# Substitutions in a minibinder against glutathione-specific gamma-glutamylcyclotransferase

The target was glutathione-specific gamma-glutamylcyclotransferase from Myxococcota.

Target sequence: MWIFGYGSLIWRPDFPFTEKRVAVLHDWERRFYQASPDHRGTPAAPGRVVTLLQAPGEAVWGMAYKPQPEVLETILYDLDVREQAGYEHHRVVVDWMEDGEHVGTIEDVLVYVAGPNNPNFIGEAPYEDMAAHILRSRGPSGDNIEYLLKLAESLKEMGAFDEHVLTLAEIARKKILS

Starting binder: SLSDEEIMELLIKMADEIEEESRNGERDEELKSKFFKITLSVLKNSDDKELVEVAHKAARKVIHF

In silico complex, binder last:
């Protein structure tokens, strides 16, 4: 079983793994619609981070990891606790990419999402408002702007085009310069 | 052998160290492997509800989806 990372796992897989592959998850989209009260913000002033939404015809570039056995078992023991906290888990198939080319599939992949019913789901806002929110939020894992810019950089390095992330990053960069 | 309270403190400290090292671009694979082995042992074998809760929280701090 592999794990699909679409947010900070792309650049910060803080667990041991034996393999990693650039991967594409079809029929989903990535959106900065999840509040972060514990990593990129605080309970009193939560940040914005990504979640996934089902979106036929769309695609999400990310990183698939094959975790070491102890990591995988730990994740599986944690499933029920995360579901009680309002996270969903899905078993999905992803396209594995090398040098921008589809070379195969990975058929047993776990992905965690904060769906619209998650207590921390905050949904859509105008891009200017989301960028301003991200610029002012800070948490134990670092500044929320660091998360956005690192995600945009990582997606560029893997050859991905994510209009939502790129647009949001561009607006945020302009605000920093002004 | 460590008490349940000592294991709780150790897991919290290890999770904090892993997060700090990742922010600084450092990679201590031995620390991460040891953390997950201890965490899994707690989740599989402990009857102490507080220790199990700490183990879950520590794992979620390290693994960001």

All structures and effects on binding were computed, not measured.

## Helices 1 and 2

The first variant, E19L in binder helix 1, left the modelled interaction about as strong as in the starting design, which remained the reference. The glutamate had hydrogen-bonded to target S141, whereas leucine only grazed S141 and D14. That hydrogen bond therefore seemed dispensable.

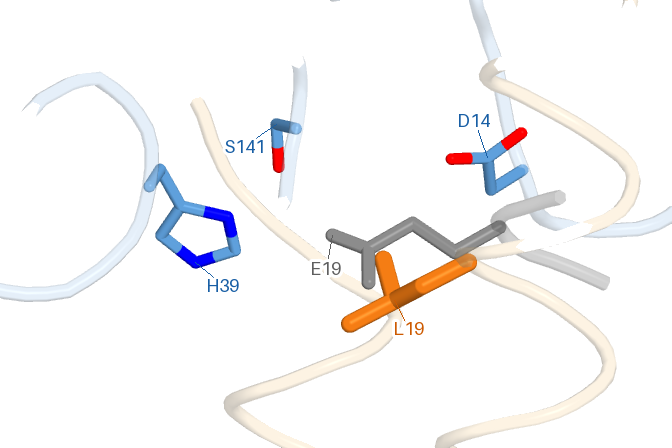
E19L near target D14, H39 and S141, with the old side chain in gray, the new one in orange and target residues in blue. The close-ups each come from a single predicted structure, whose polar contacts are dashed; the discussion ignores those that don't recur across predictions.

L40K, in helix 2, made the design far less likely to bind, by the model. The leucine had rested against E70, E73 and Y77 on a target helix, and the variant could not be placed reliably. Lysine might look a good match for those glutamates, but the site probably rewarded nonpolar packing against their carbon stems and the tyrosine ring.

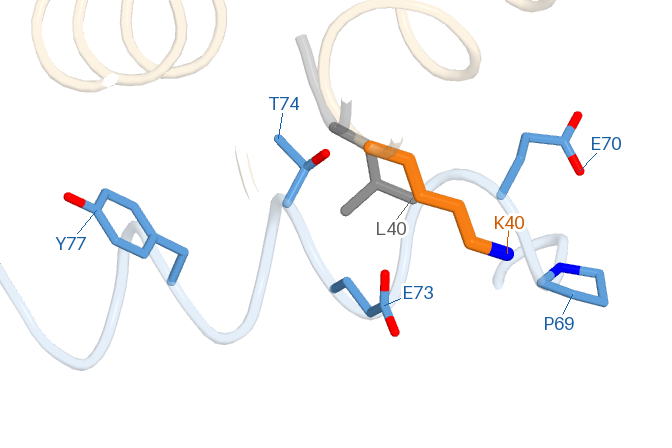
L40K beside target E70, E73, T74 and Y77.

## The C-terminal loop and helix 2

With F65K, at the binder's last residue, the modelled interaction got far weaker. The phenylalanine had nestled among target I3, L9, I75, R82 and Y112. No dependable complex emerged for the lysine, plausibly because a positive charge suited neither a largely hydrophobic pocket nor its arginine.

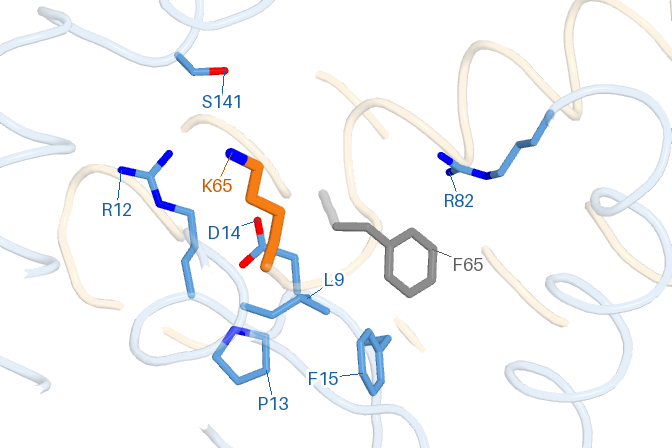
F65K overlaid on the reference pose, near target L9, R12, F15 and R82.

I63S, in the same loop, weakened the modelled interaction. Isoleucine had packed against target F15 and I75 while its backbone hydrogen-bonded to R82. Serine bonded to R82 and, through its backbone, to H39, but gave up the packing. The binder also shifted, bringing its R27 and E29 against target P16 while its E19 and S22 lost their hydrogen bonds. The new polar contacts apparently could not replace a hydrophobic anchor.

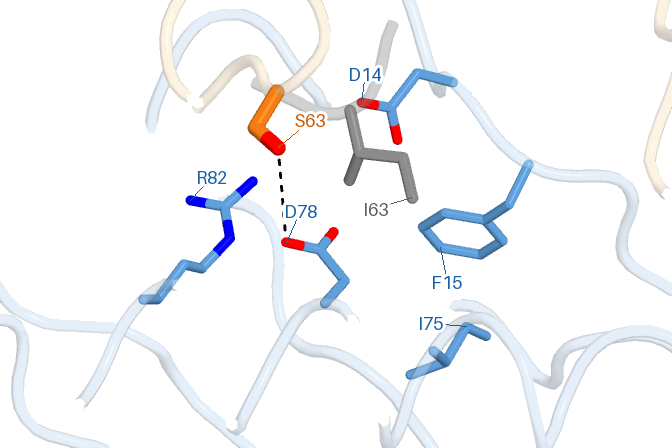
I63S among target F15, I75, D78 and R82.

Combining F36M in helix 2 with F65Y gave a variant that the model found far less likely to bind. Binder F36 had bridged target loop residues F15 and P16 and helix residues V71 and T74, while F65 had occupied its pocket. With both changed and no trustworthy structure, neither substitution could be blamed individually.

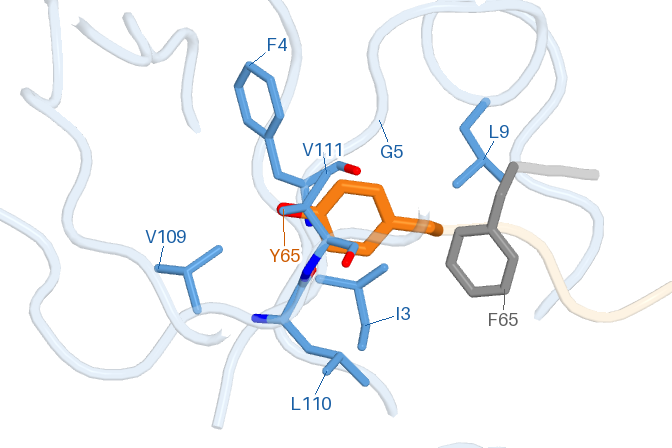
F65Y overlaid on the reference pose, near target I3, F4, G5 and L9.

## Along the binder's helices

R60Y, in helix 3, made little difference to the modelled interaction and was not kept. Tyrosine gave up the arginine's salt bridge to target D78, still lay against R82 and reached A85. Binder H64 also gained a hydrogen bond to target D14. Either the salt bridge was worth little or the new contacts offset its loss.

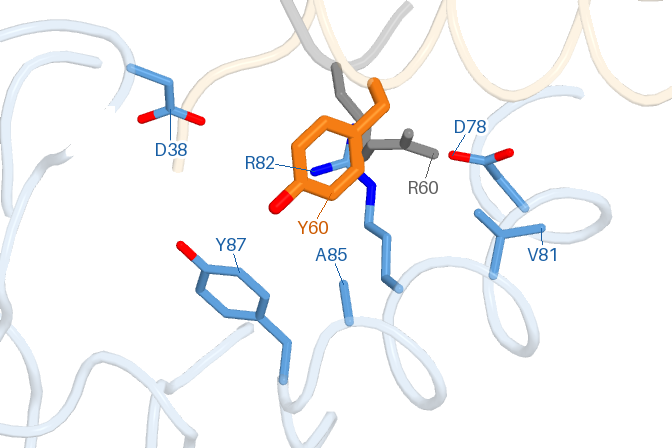
R60Y beside target D78, V81, R82 and A85.

S22Y and L40Y together made the modelled interaction far weaker. In helix 1, the small S22 had touched target R12 and hydrogen-bonded to D14, while L40 had fitted against the target helix. The variant had no reliable placement. A bulky ring could have crowded either site, but the pair did not reveal which.

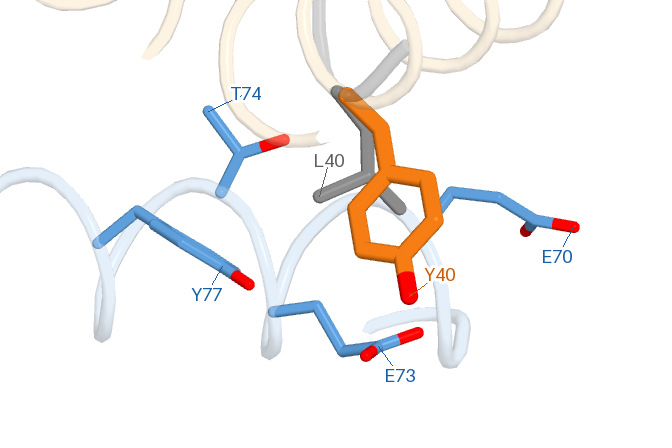
L40Y overlaid on the reference pose, with target E70, E73, T74 and Y77.

The variant carrying L40F and K44Y was also far less likely to bind, by the model, and its position on the target was uncertain. Binder K44 had formed a salt bridge with target E73 and, like L40, leaned on Y77. Losing that charge, or forcing rings onto neighbouring helical turns, could have caused the drop.

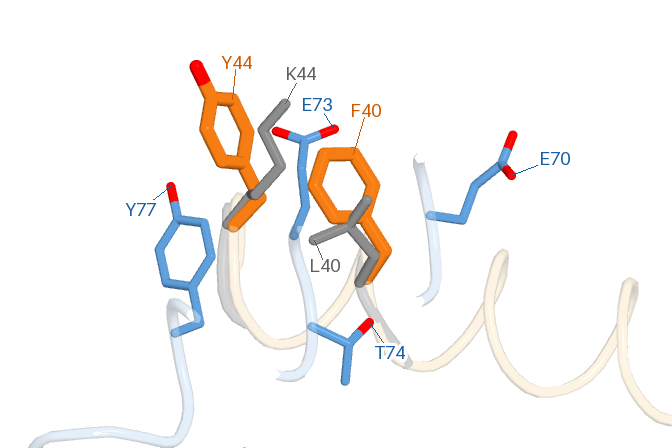
L40F and K44Y overlaid on the reference pose, with target E70, E73, T74 and Y77.

A59V, in helix 3, strengthened the modelled interaction, and this variant became the reference. Alanine had scarcely reached target T74, whereas valine packed against it. The extra methyl groups probably filled a small gap beside the threonine, which has a methyl of its own.

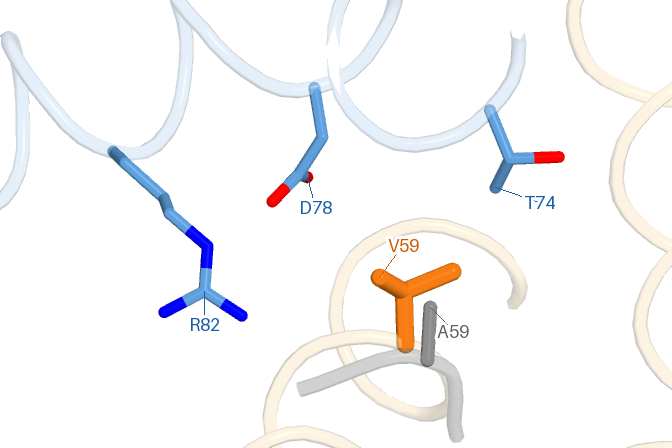
A59V near target T74, D78 and R82.

## The terminal pocket and the target's P13 to F17 loop

F65G left the design far less likely to bind, by the model. In the new reference, the ring had sat against target I3, L9, R82 and Y112, and without it no convincing complex was predicted. Since glycine adds no charge, this suggested that emptying the pocket was costly in itself, though extra flexibility may have contributed.

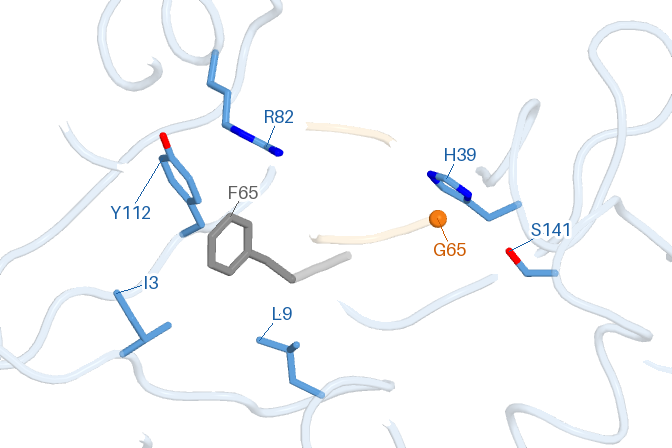
F65G overlaid on the reference pose, with target I3, L9, R82 and Y112.

With K32Q in helix 2 and F65Y together, the modelled interaction got stronger, and both were carried forward. Glutamine lost the lysine's hydrogen bond to the target P13 backbone but packed against F15 as well as D14 and P16. Tyrosine kept the phenylalanine's pocket contacts. Elsewhere, binder I18 met target D14 and binder R27 engaged target F17 and the F15 backbone, while binder S22 stopped packing against target R12.

Neither substitution could take the credit alone. Tyrosine was evidently tolerated at position 65 here, which cast suspicion on F36M in the earlier pair, although the background differed.

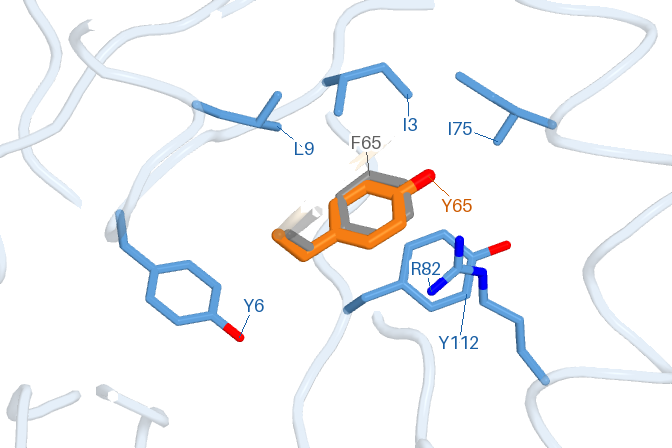
F65Y among target I3, L9, R82 and Y112.

F36L made the modelled interaction far weaker. Leucine still touched target F15, V71 and T74, and added a backbone hydrogen bond to T74, but no longer reached P16. Binder I18, S22 and Q32 also lost contacts with target D14, and new packing elsewhere did not compensate. The full ring seemed necessary to span the target's loop and helix and keep the binder seated.

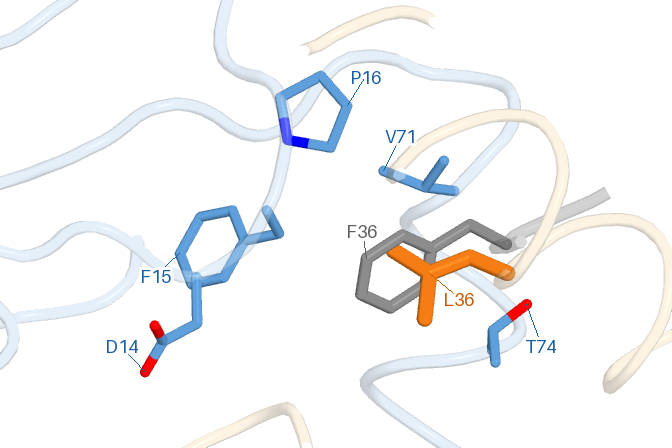
F36L between target F15, P16, V71 and T74.

By the model, Q32M was about as likely to bind as the reference, so glutamine stayed. Methionine lay against the same target residues, D14, F15 and P16, suggesting that the reach of this side chain mattered more than its amide.

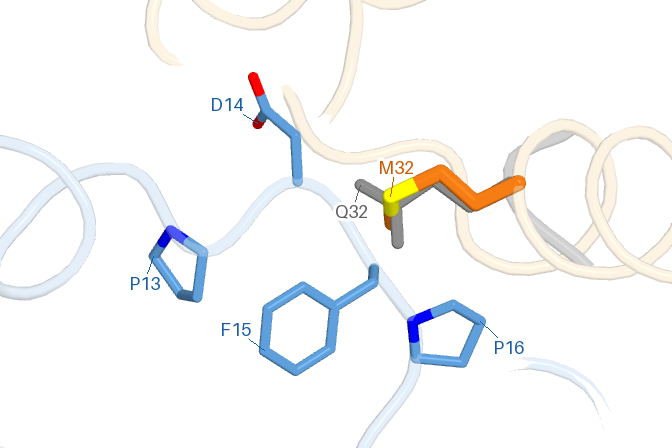
Q32M beside target P13, D14, F15 and P16.

## The flanks of the interface

Pairing E19H with R60H made the design more likely to bind, by the model, and it became the reference. H19 packed against target S141 in place of the glutamate's hydrogen bond. R60 had by now only been resting on target R82, whereas H60 kept that contact and hydrogen-bonded to D78 and R82. Binder R23 lost its bond to the target P140 backbone, and binder Y65 its contact with target I3.

Histidine can both donate and accept hydrogen bonds, which may have suited the neighbouring aspartate and arginine, but neither substitution was tested alone.

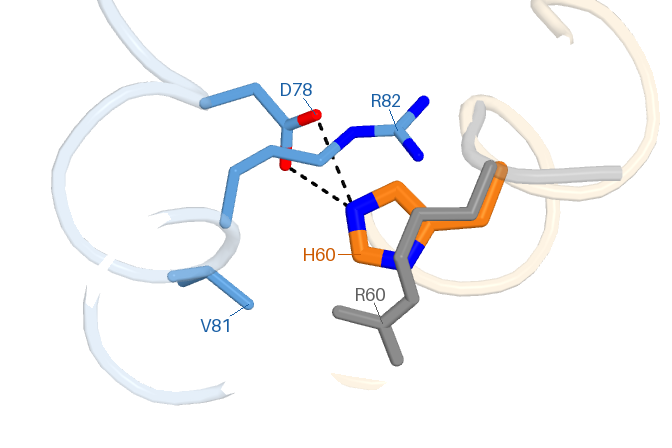
R60H beside target D78, V81 and R82.

With R27Y and L43V, the modelled interaction got weaker, and neither was kept. From the loop after helix 1, R27 had hydrogen-bonded to the target backbone at P13 and F15, while tyrosine merely rested on P13. In helix 2, valine kept the leucine's contact with target Y77. Binder I18 and Q32 lost their packing against target D14, as did binder K44 against target E73. The missing backbone bonds were a plausible cause, though the shorter valine may have contributed.

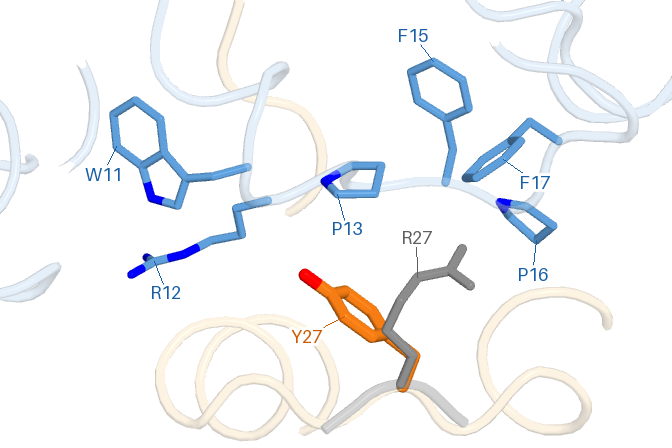
R27Y near target P13, F15, P16 and F17.

## The interface as a whole

The best design carried E19H, K32Q, A59V, R60H and F65Y, and by the model it was far more likely to bind than the starting design.

Final binder: SLSDEEIMELLIKMADEIHEESRNGERDEELQSKFFKITLSVLKNSDDKELVEVAHKAVHKVIHY

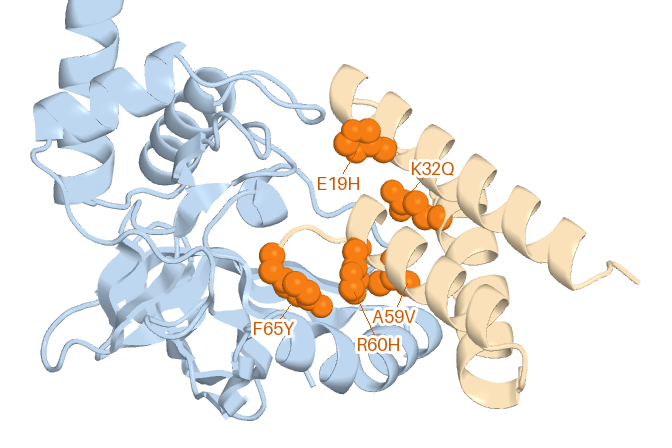
The final complex, with the target in pale blue, the binder in pale orange and the substituted side chains as orange spheres.

The predictions favored a binder built on hydrophobic anchors: phenylalanine at 36 between the target's loop and helix, leucine at 40 against that helix, isoleucine at 63 on target F15 and I75, and phenylalanine or tyrosine at 65 in the pocket lined by target L9, R82 and Y112. Valine at 59, reaching target T74, was the only substitution predicted to help on its own.

Around those anchors, the favored design had polar partners: R27 for the target loop's backbone, S22 for target D14, K44 for target E73 and H60 for target D78 and R82, although support for each came only from paired substitutions. Binder positions 19, 32 and 60 tolerated some variety. The predictions argued against putting lysine at 40 or 65, shrinking the side chains at 36, 63 or 65 and, less certainly, placing an aromatic ring at 40.